Designing a minibinder against a Natronomonas helix-turn-helix protein

The binder covers a surface made of helices, a strand with an exposed edge, and the loops beside them. Leucines and aromatic side chains make parts of this surface oily, while several acidic side chains give it negative charge. It belongs to a helix-turn-helix domain-containing protein from Natronomonas, and the sequence shown may be just one domain.

Target sequence: MVFERAASKPDPEDVIGALDDDQCLDLLYALNEPRSVKSLSEAADVPLSTTYRKVSKLEGASLVEERTEIRAGGHHRTKYALDFDRVVLELVDGPPLGIDIVRPPEPEGRLLEMWSEVRSET

Starting binder, 65 residues: SREAFRRAWRVARRIIEDYLENGDPDRSPRITLYPPFSPPDREPFLVEDANGRVLYRSRRRRRRR

Computed backbone of the complex, before any changes:
Amino acid sequence: MVFERAASKPDPEDVIGALDDDQCLDLLYALNEPRSVKSLSEAADVPLSTTYRKVSKLEGASLVEERTEIRAGGHHRTKYALDFDRVVLELVDGPPLGIDIVRPPEPEGRLLEMWSEVRSET
Amino acid sequence: SREAFRRAWRVARRIIEDYLENGDPDRSPRITLYPPFSPPDREPFLVEDANGRVLYRSRRRRRRR
């Protein structure tokens, strides 16, 4: 059975601001695969310093997630990936606008990998 | 595409703004945004009323006569 992740409720202004931002959209449409900030900057043609700020904006809006890769030698490499199955905007109780970010379910294989890592001590 | 996304987003914003000014509670909109690279039948935006009826769907013009 797939474990469903809790929905996120970011500030609507943060989500709207990100969707209205051309550079944020450029970054979202460059995330055909997880990417580092440097790779995103190159793929979307957005300056590196700007890309850092816009990725933070997208993460604050719950539209992307940080993923940490452990490389040989124990170094960490940070990448970002799209982190929503859908964004739902609605006015359930009147203003302000309510926003829910529905995230993809955690894949069963990822949970099994976590258990394997805990059991593997060699 | 990004261009299609921008057009759909402007429509969605207009629908929200109109509801905020003149809205009937039974007609509150619900806007669903799908991520980039979604299947073609999931365009960037789907707008529904409170009953789940589709008010707007961003899609290509492949259904011409």

The binder meets the target with its first helix, its first strand and the loop that follows. All structures and outcomes here are computed predictions about the interface, not measurements. Each trial mutates the best design so far, initially the starting binder, and is compared with it.

Trial 1 combines R13A, Y19F and L33F. Binder Arg13 forms a salt bridge with target Asp20, Tyr19 rests on target Leu91, and Leu33 shares a backbone hydrogen bond with target Val87. The set is predicted to be tolerated, with no real gain, and is not kept. Ala13 gives up the salt bridge, Phe19 holds its contact, and Phe33 keeps the backbone bond while reaching target Leu89. That salt bridge seems dispensable in this combination.

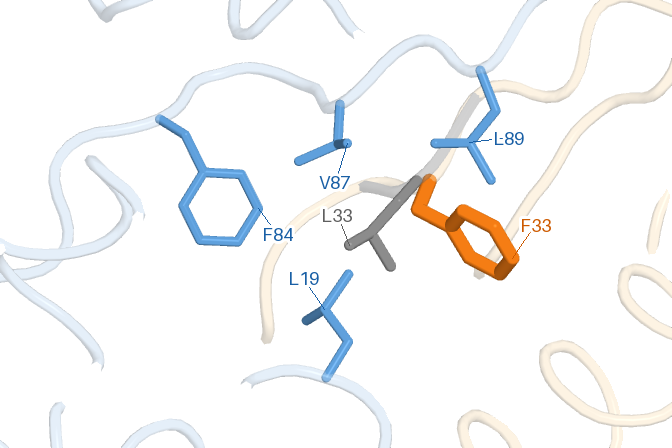
L33F beside target Leu19, Phe84, Val87 and Leu89, with the old side chain gray, the new one orange and target residues blue. Here and below, any dashes link polar atoms that lie close in one sampled model; the discussion ignores those that don't recur across predictions.

Trial 2 makes R6M, T32W and F37I. Binder Arg6 pairs with target Asp22 and touches Leu25, Thr32 lies against target Arg86, and Phe37 covers target Tyr29, Leu31 and Asn32. Together they are predicted to be damaging. The variant cannot be placed reliably on the target, so contacts cannot tell us which mutation is responsible.

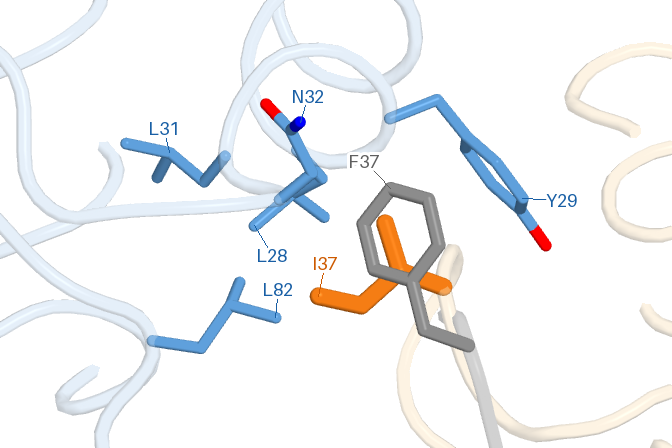
F37I, laid onto the earlier design's pose, with target Tyr29, Leu31 and Asn32.

Trial 3 introduces F5Q, R6L and L33H. Binder Phe5 sits among target Leu19, Leu25 and Tyr29, Arg6 bridges to target Asp22, and Leu33 pairs with target Val87. The prediction is strongly damaging, and no dependable binding arrangement emerges. Putting polar groups at two oily positions is a plausible cause, since burying them costs their hydrogen bonds to water.

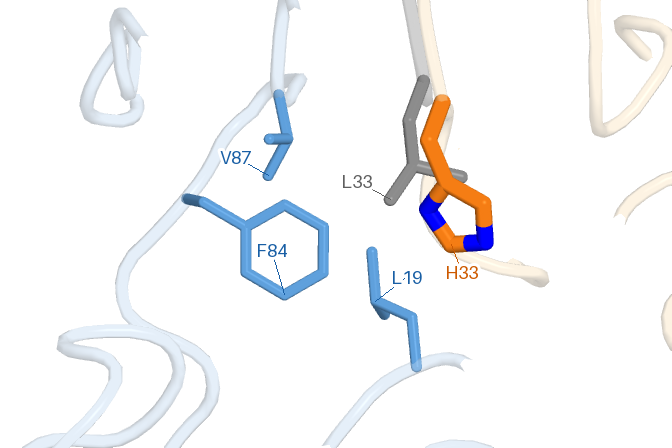
L33H with target Leu19, Phe84 and Val87.

In trial 4, R6Y and R13I replace the arginines paired with target Asp22 and Asp20, while I31F enlarges a residue that meets target Leu89 through packing and a backbone bond. This is predicted to be damaging, and the binder's position becomes uncertain. Lost charge pairing or crowding along the strand could each contribute.

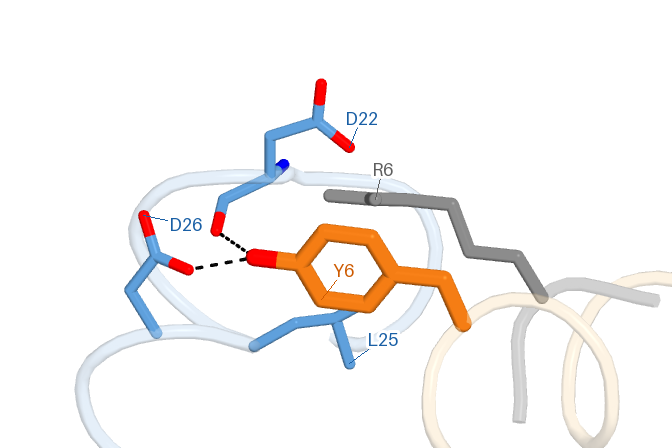
R6Y with target Asp22, Leu25 and Asp26.

Trial 5 makes P36T alone, at a loop proline nestled against target Leu28, Tyr29 and Leu82. The mutation is predicted to be damaging. There is no trustworthy model of the new contacts, but proline's ring may supply both a nonpolar surface and a backbone restraint that threonine lacks.

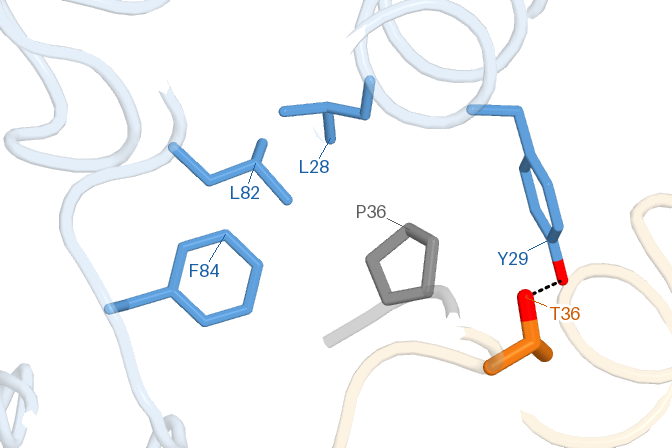
P36T with target Leu28, Tyr29, Leu82 and Phe84.

Trial 6, L20A, shortens a helix side chain that touches target Leu91 and Pro95. It is predicted to be tolerated, leaving the starting design in place. Ala20 only grazes target Leu91, while binder Ile16 gains contact with target Leu89, perhaps offsetting the loss.

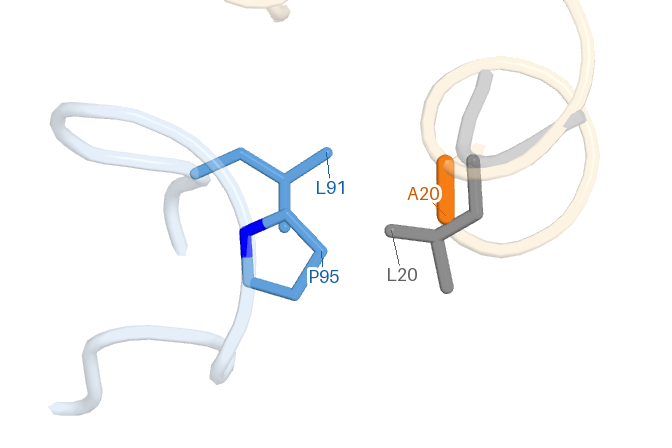
L20A with target Leu91 and Pro95.

Trial 7 tests L33I, at the strand position whose backbone pairs with target Val87. The swap is predicted to be tolerated and is not carried forward. Ile33 preserves the bond and adds packing against target Leu89. A backbone bond needs no particular side chain, which may explain why another hydrophobic residue serves equally well.

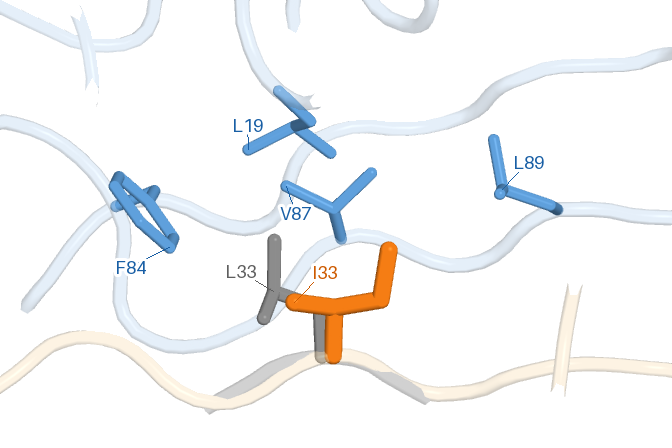
L33I with target Leu19, Phe84, Val87 and Leu89.

Trial 8 brings together F5N, R13H and F37L. Both binder phenylalanines touch target Tyr29 and its surroundings, and Arg13 pairs with target Asp20. The combination is predicted to be severely damaging, with no credible placement of the binder. Removing two aromatic rings from one patch probably costs packing, although neither loss is tested alone.

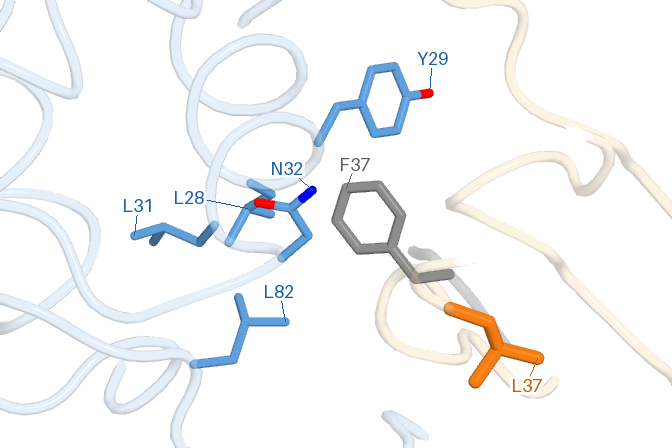
F37L with target Leu28, Tyr29, Leu31, Asn32 and Leu82.

Trial 9 makes W9K, Y34E and R42N. Binder Trp9 lies against target Ile16, Leu19 and Leu89 and hydrogen bonds to Asp20. Binder Tyr34 leans on target Arg86, and Arg42 pairs with target Asp85. These mutations are predicted to be strongly damaging. The complex is too uncertain to read, but exchanging a broad ring for a charged chain on an oily patch is a likely contributor.

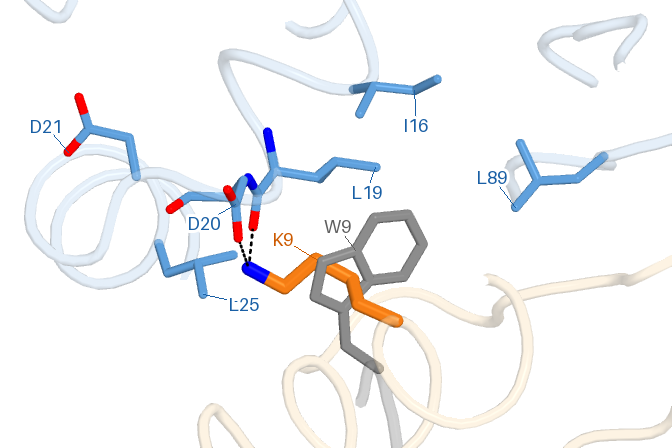
W9K with target Ile16, Leu19, Asp20 and Leu89.

Trial 10, R2L, replaces an arginine near the start of the helix that forms a salt bridge with target Asp26. It is predicted to be tolerated, without displacing the starting design. Leu2 touches target Asp26 and Tyr29, and its backbone hydrogen bonds to the latter. These contacts may balance the lost bridge and other losses, including the pairing of binder Arg6 with target Asp22.

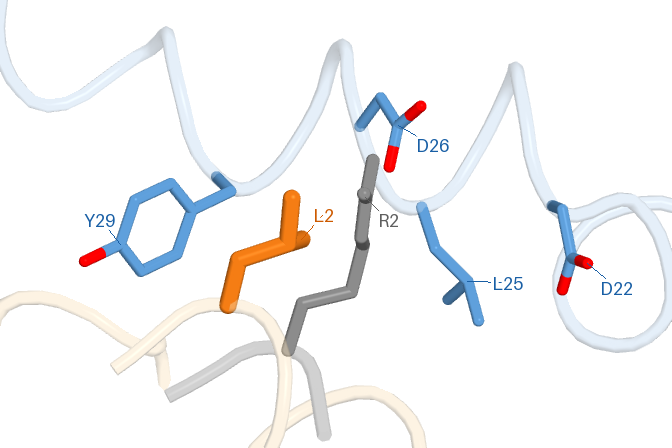
R2L with target Asp22, Leu25, Asp26 and Tyr29.

Trial 11 combines Y19F, R30I and L33Q. Binder Tyr19 touches target Leu91, Arg30 lies across target Val88 and Glu90, and Leu33 pairs with target Val87. The predicted effect is damaging, and the docking is unresolved. Since Y19F belonged to a tolerated set earlier, suspicion falls more on losing Arg30 or making position 33 polar.

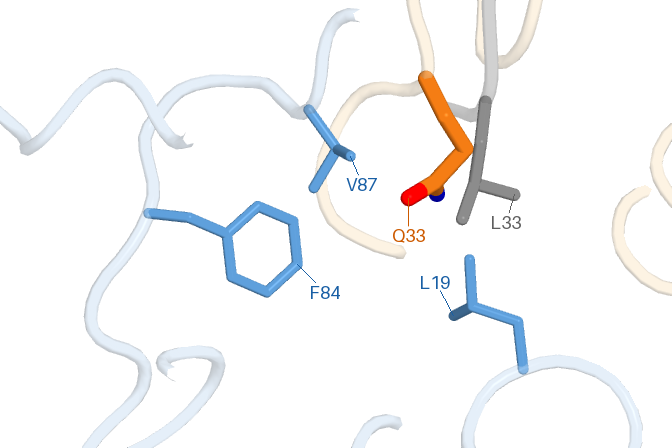
L33Q with target Leu19, Phe84 and Val87.

Trial 12 introduces R2H, I31G and Y34R, at residues that contact target Asp26, Leu89 and Arg86, respectively. The set is predicted to be heavily damaging and yields no reliable complex. Glycine could loosen the strand and remove its packing, while the new arginine could repel target Arg86.

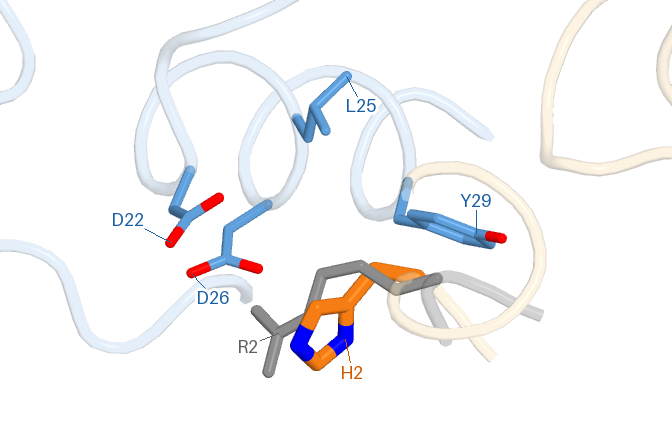
R2H with target Asp22, Leu25, Asp26 and Tyr29.

Trial 13 makes P35N, where the binder's loop rests on target Phe84 and Asp85. This is predicted to be advantageous, and the variant becomes the best design so far. Asn35 retains both contacts, hydrogen bonds to the backbone of target Phe84, and pairs its own backbone with that of target Asp85. Proline has no backbone NH or polar side chain, so asparagine probably helps by extending the hydrogen bonding beyond the strand. Helix contacts also shift, with binder Arg10 replacing Arg6 in the salt bridge to target Asp22.

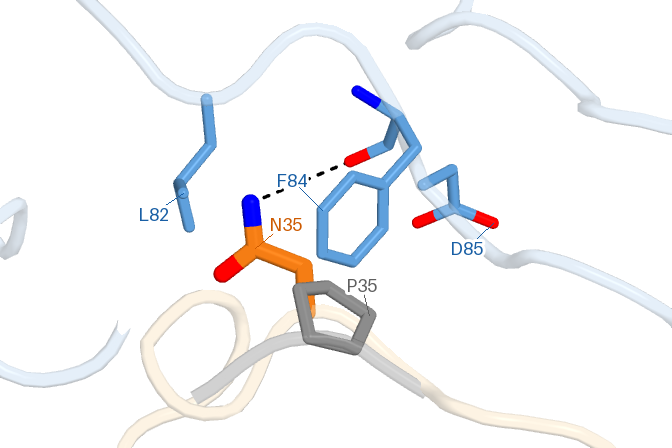
P35N with target Leu82, Phe84 and Asp85.

Trial 14 adds L33M, S38R and R42H to that design. Binder Leu33 now touches target Phe84 as well as Val87, Ser38 skims target Asp85, and Arg42 forms a salt bridge with that aspartate. The mutations are predicted to be tolerated but are not kept. Met33 contacts target Leu19, Phe84 and Val87, and Arg38 takes over the bridge that His42 cannot hold. One charge pair appears to substitute for another.

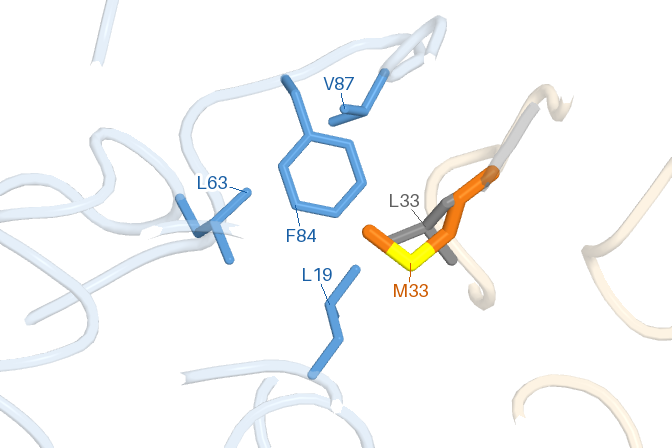
L33M with target Leu19, Leu63, Phe84 and Val87.

Trial 15 tests Y34I, changing the strand tyrosine that lies against target Arg86. On its own, it is predicted to be damaging. Ile34 makes only glancing contact with target Phe84, Asp85 and Arg86, and binder Arg42 ends up near the like charge of target Arg86. A flat aromatic ring probably supports the target arginine better than a short, branched side chain does.

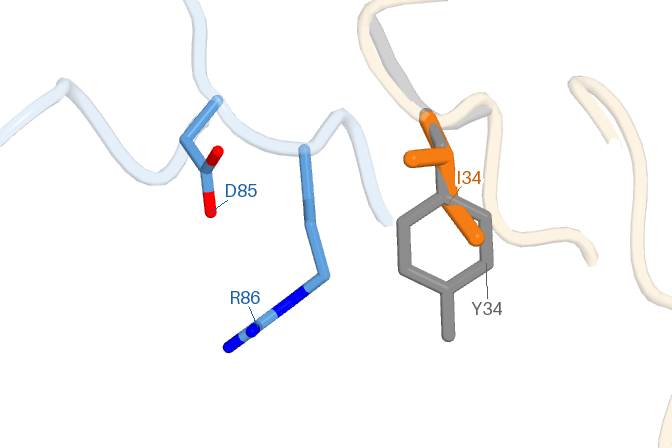
Y34I with target Asp85 and Arg86.

Trial 16 makes R6Q, S28A and F37L. Here binder Arg6 pairs with target Asp26, Ser28 touches target Leu91, and Phe37 spans target Tyr29, Leu31, Asn32 and Leu82. The result is predicted to be damaging. Gln6 trades the salt bridge for a hydrogen bond to target Asp22, Ala28 adds target Val92, and Leu37 loses target Tyr29 and Leu31. Either the missing charge or the missing ring could be responsible, and contacts shift elsewhere too.

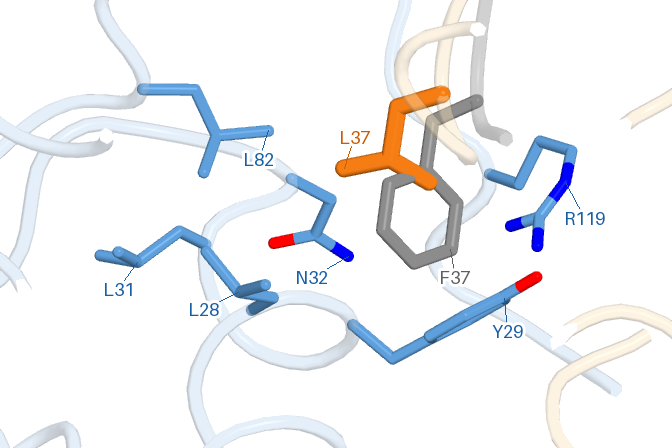
F37L with target Tyr29, Leu31, Asn32 and Leu82.

Trial 17 combines F37Y, P40Y and F45V. Binder Phe37 covers the patch around target Tyr29, whereas Pro40 in the loop and Phe45 in the second strand have no lasting target contact. Predicted to be advantageous, all three are carried forward. Tyr37 still lies on target Tyr29, Leu31 and Asn32 and adds a hydrogen bond to the Tyr29 backbone. Tyr40 and Val45 find no steady partner on the target, so that bond is the simplest explanation, though indirect effects remain possible.

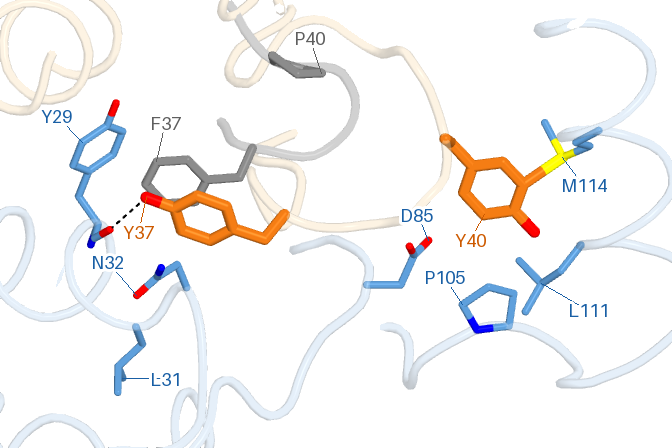
F37Y and P40Y with target Tyr29, Leu31, Asn32, Asp85 and Pro105.

Trial 18 makes Y19F alone, removing the hydroxyl from a helix residue that rests on target Leu91. The mutation is predicted to be tolerated, and the best design so far keeps its tyrosine. Phe19 makes the same contact, suggesting that the hydroxyl contributes little.

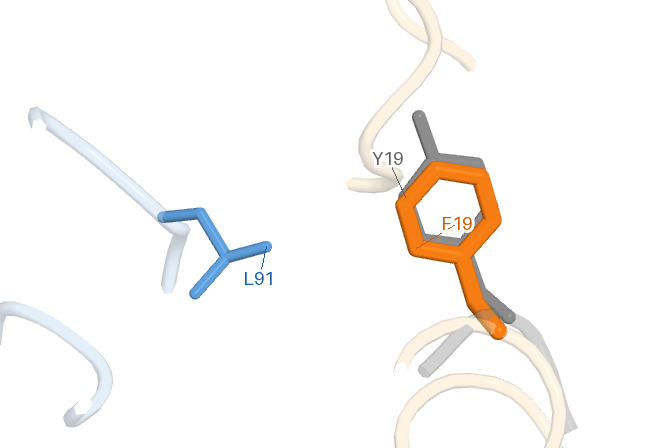
Y19F with target Leu91.

Trial 19 introduces P29F, P44L and N51A. Binder Pro29 touches target Leu91 and shares a backbone bond with it, while Pro44 and Asn51 have no consistent target contact. The set is predicted to be advantageous and is kept. Phe29 retains only the backbone bond, and Leu44 and Ala51 gain no steady contact. Binder Leu20 moves from target Leu91 to Val92 and Asp93, and binder Arg2 regains its bridge to target Asp26. The contacts do not clearly explain the gain, though removing two prolines may give the binder more regular strands.

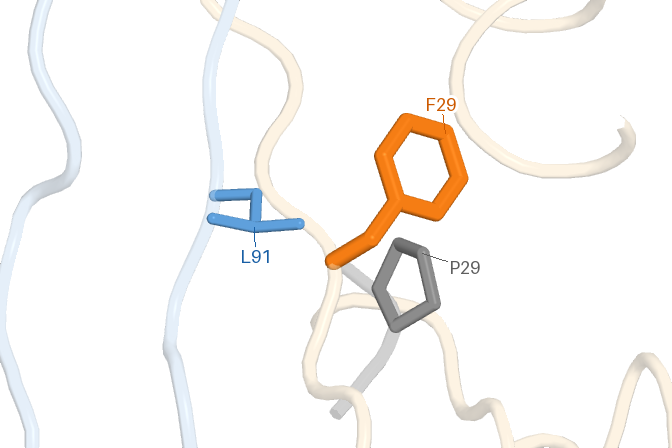
P29F with target Leu91.

The best design overall carries P29F, P35N, F37Y, P40Y, P44L, F45V and N51A, and its interface is predicted to be far better than the starting one.

Final sequence: SREAFRRAWRVARRIIEDYLENGDPDRSFRITLYNPYSPYDRELVLVEDAAGRVLYRSRRRRRRR

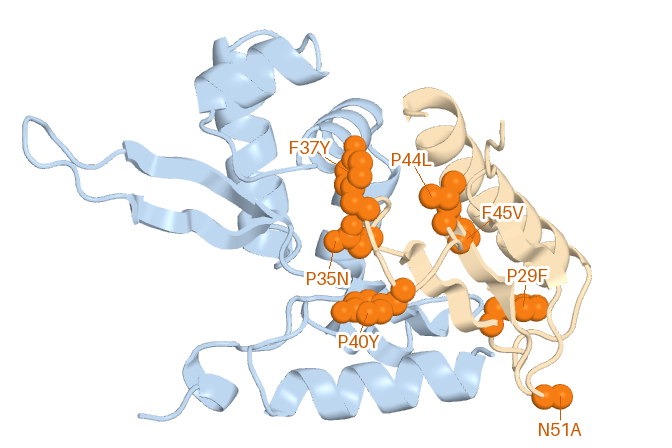
The whole final complex, with the target pale blue, the binder pale orange and side chains that differ from the start as orange spheres.

Against this target, the predictions favor a binder strand that pairs through positions 29, 31 and 33 with the backbone of target Leu91, Leu89 and Val87. Position 33 accepts several hydrophobic side chains. Single mutations give the clearest preferences just beyond it: tyrosine at 34 against target Arg86, asparagine at 35 bonding to target Phe84 and Asp85, and proline at 36 against target Tyr29.

Combined mutations suggest, less firmly, keeping large aromatic residues at binder positions 5 and 9 over the target's leucines, isoleucine at 31, and an aromatic ring, preferably tyrosine, at 37. Helix arginines complement target Asp20, Asp22 and Asp26, although variants lacking binder Arg2 or Arg13 can be tolerated, as can small side chains at 20 and phenylalanine at 19. The predictions argue against polar replacements at 5, 9 and 33, glycine at 31, threonine at 36, and trading the rings at 34 and 37 for aliphatic side chains.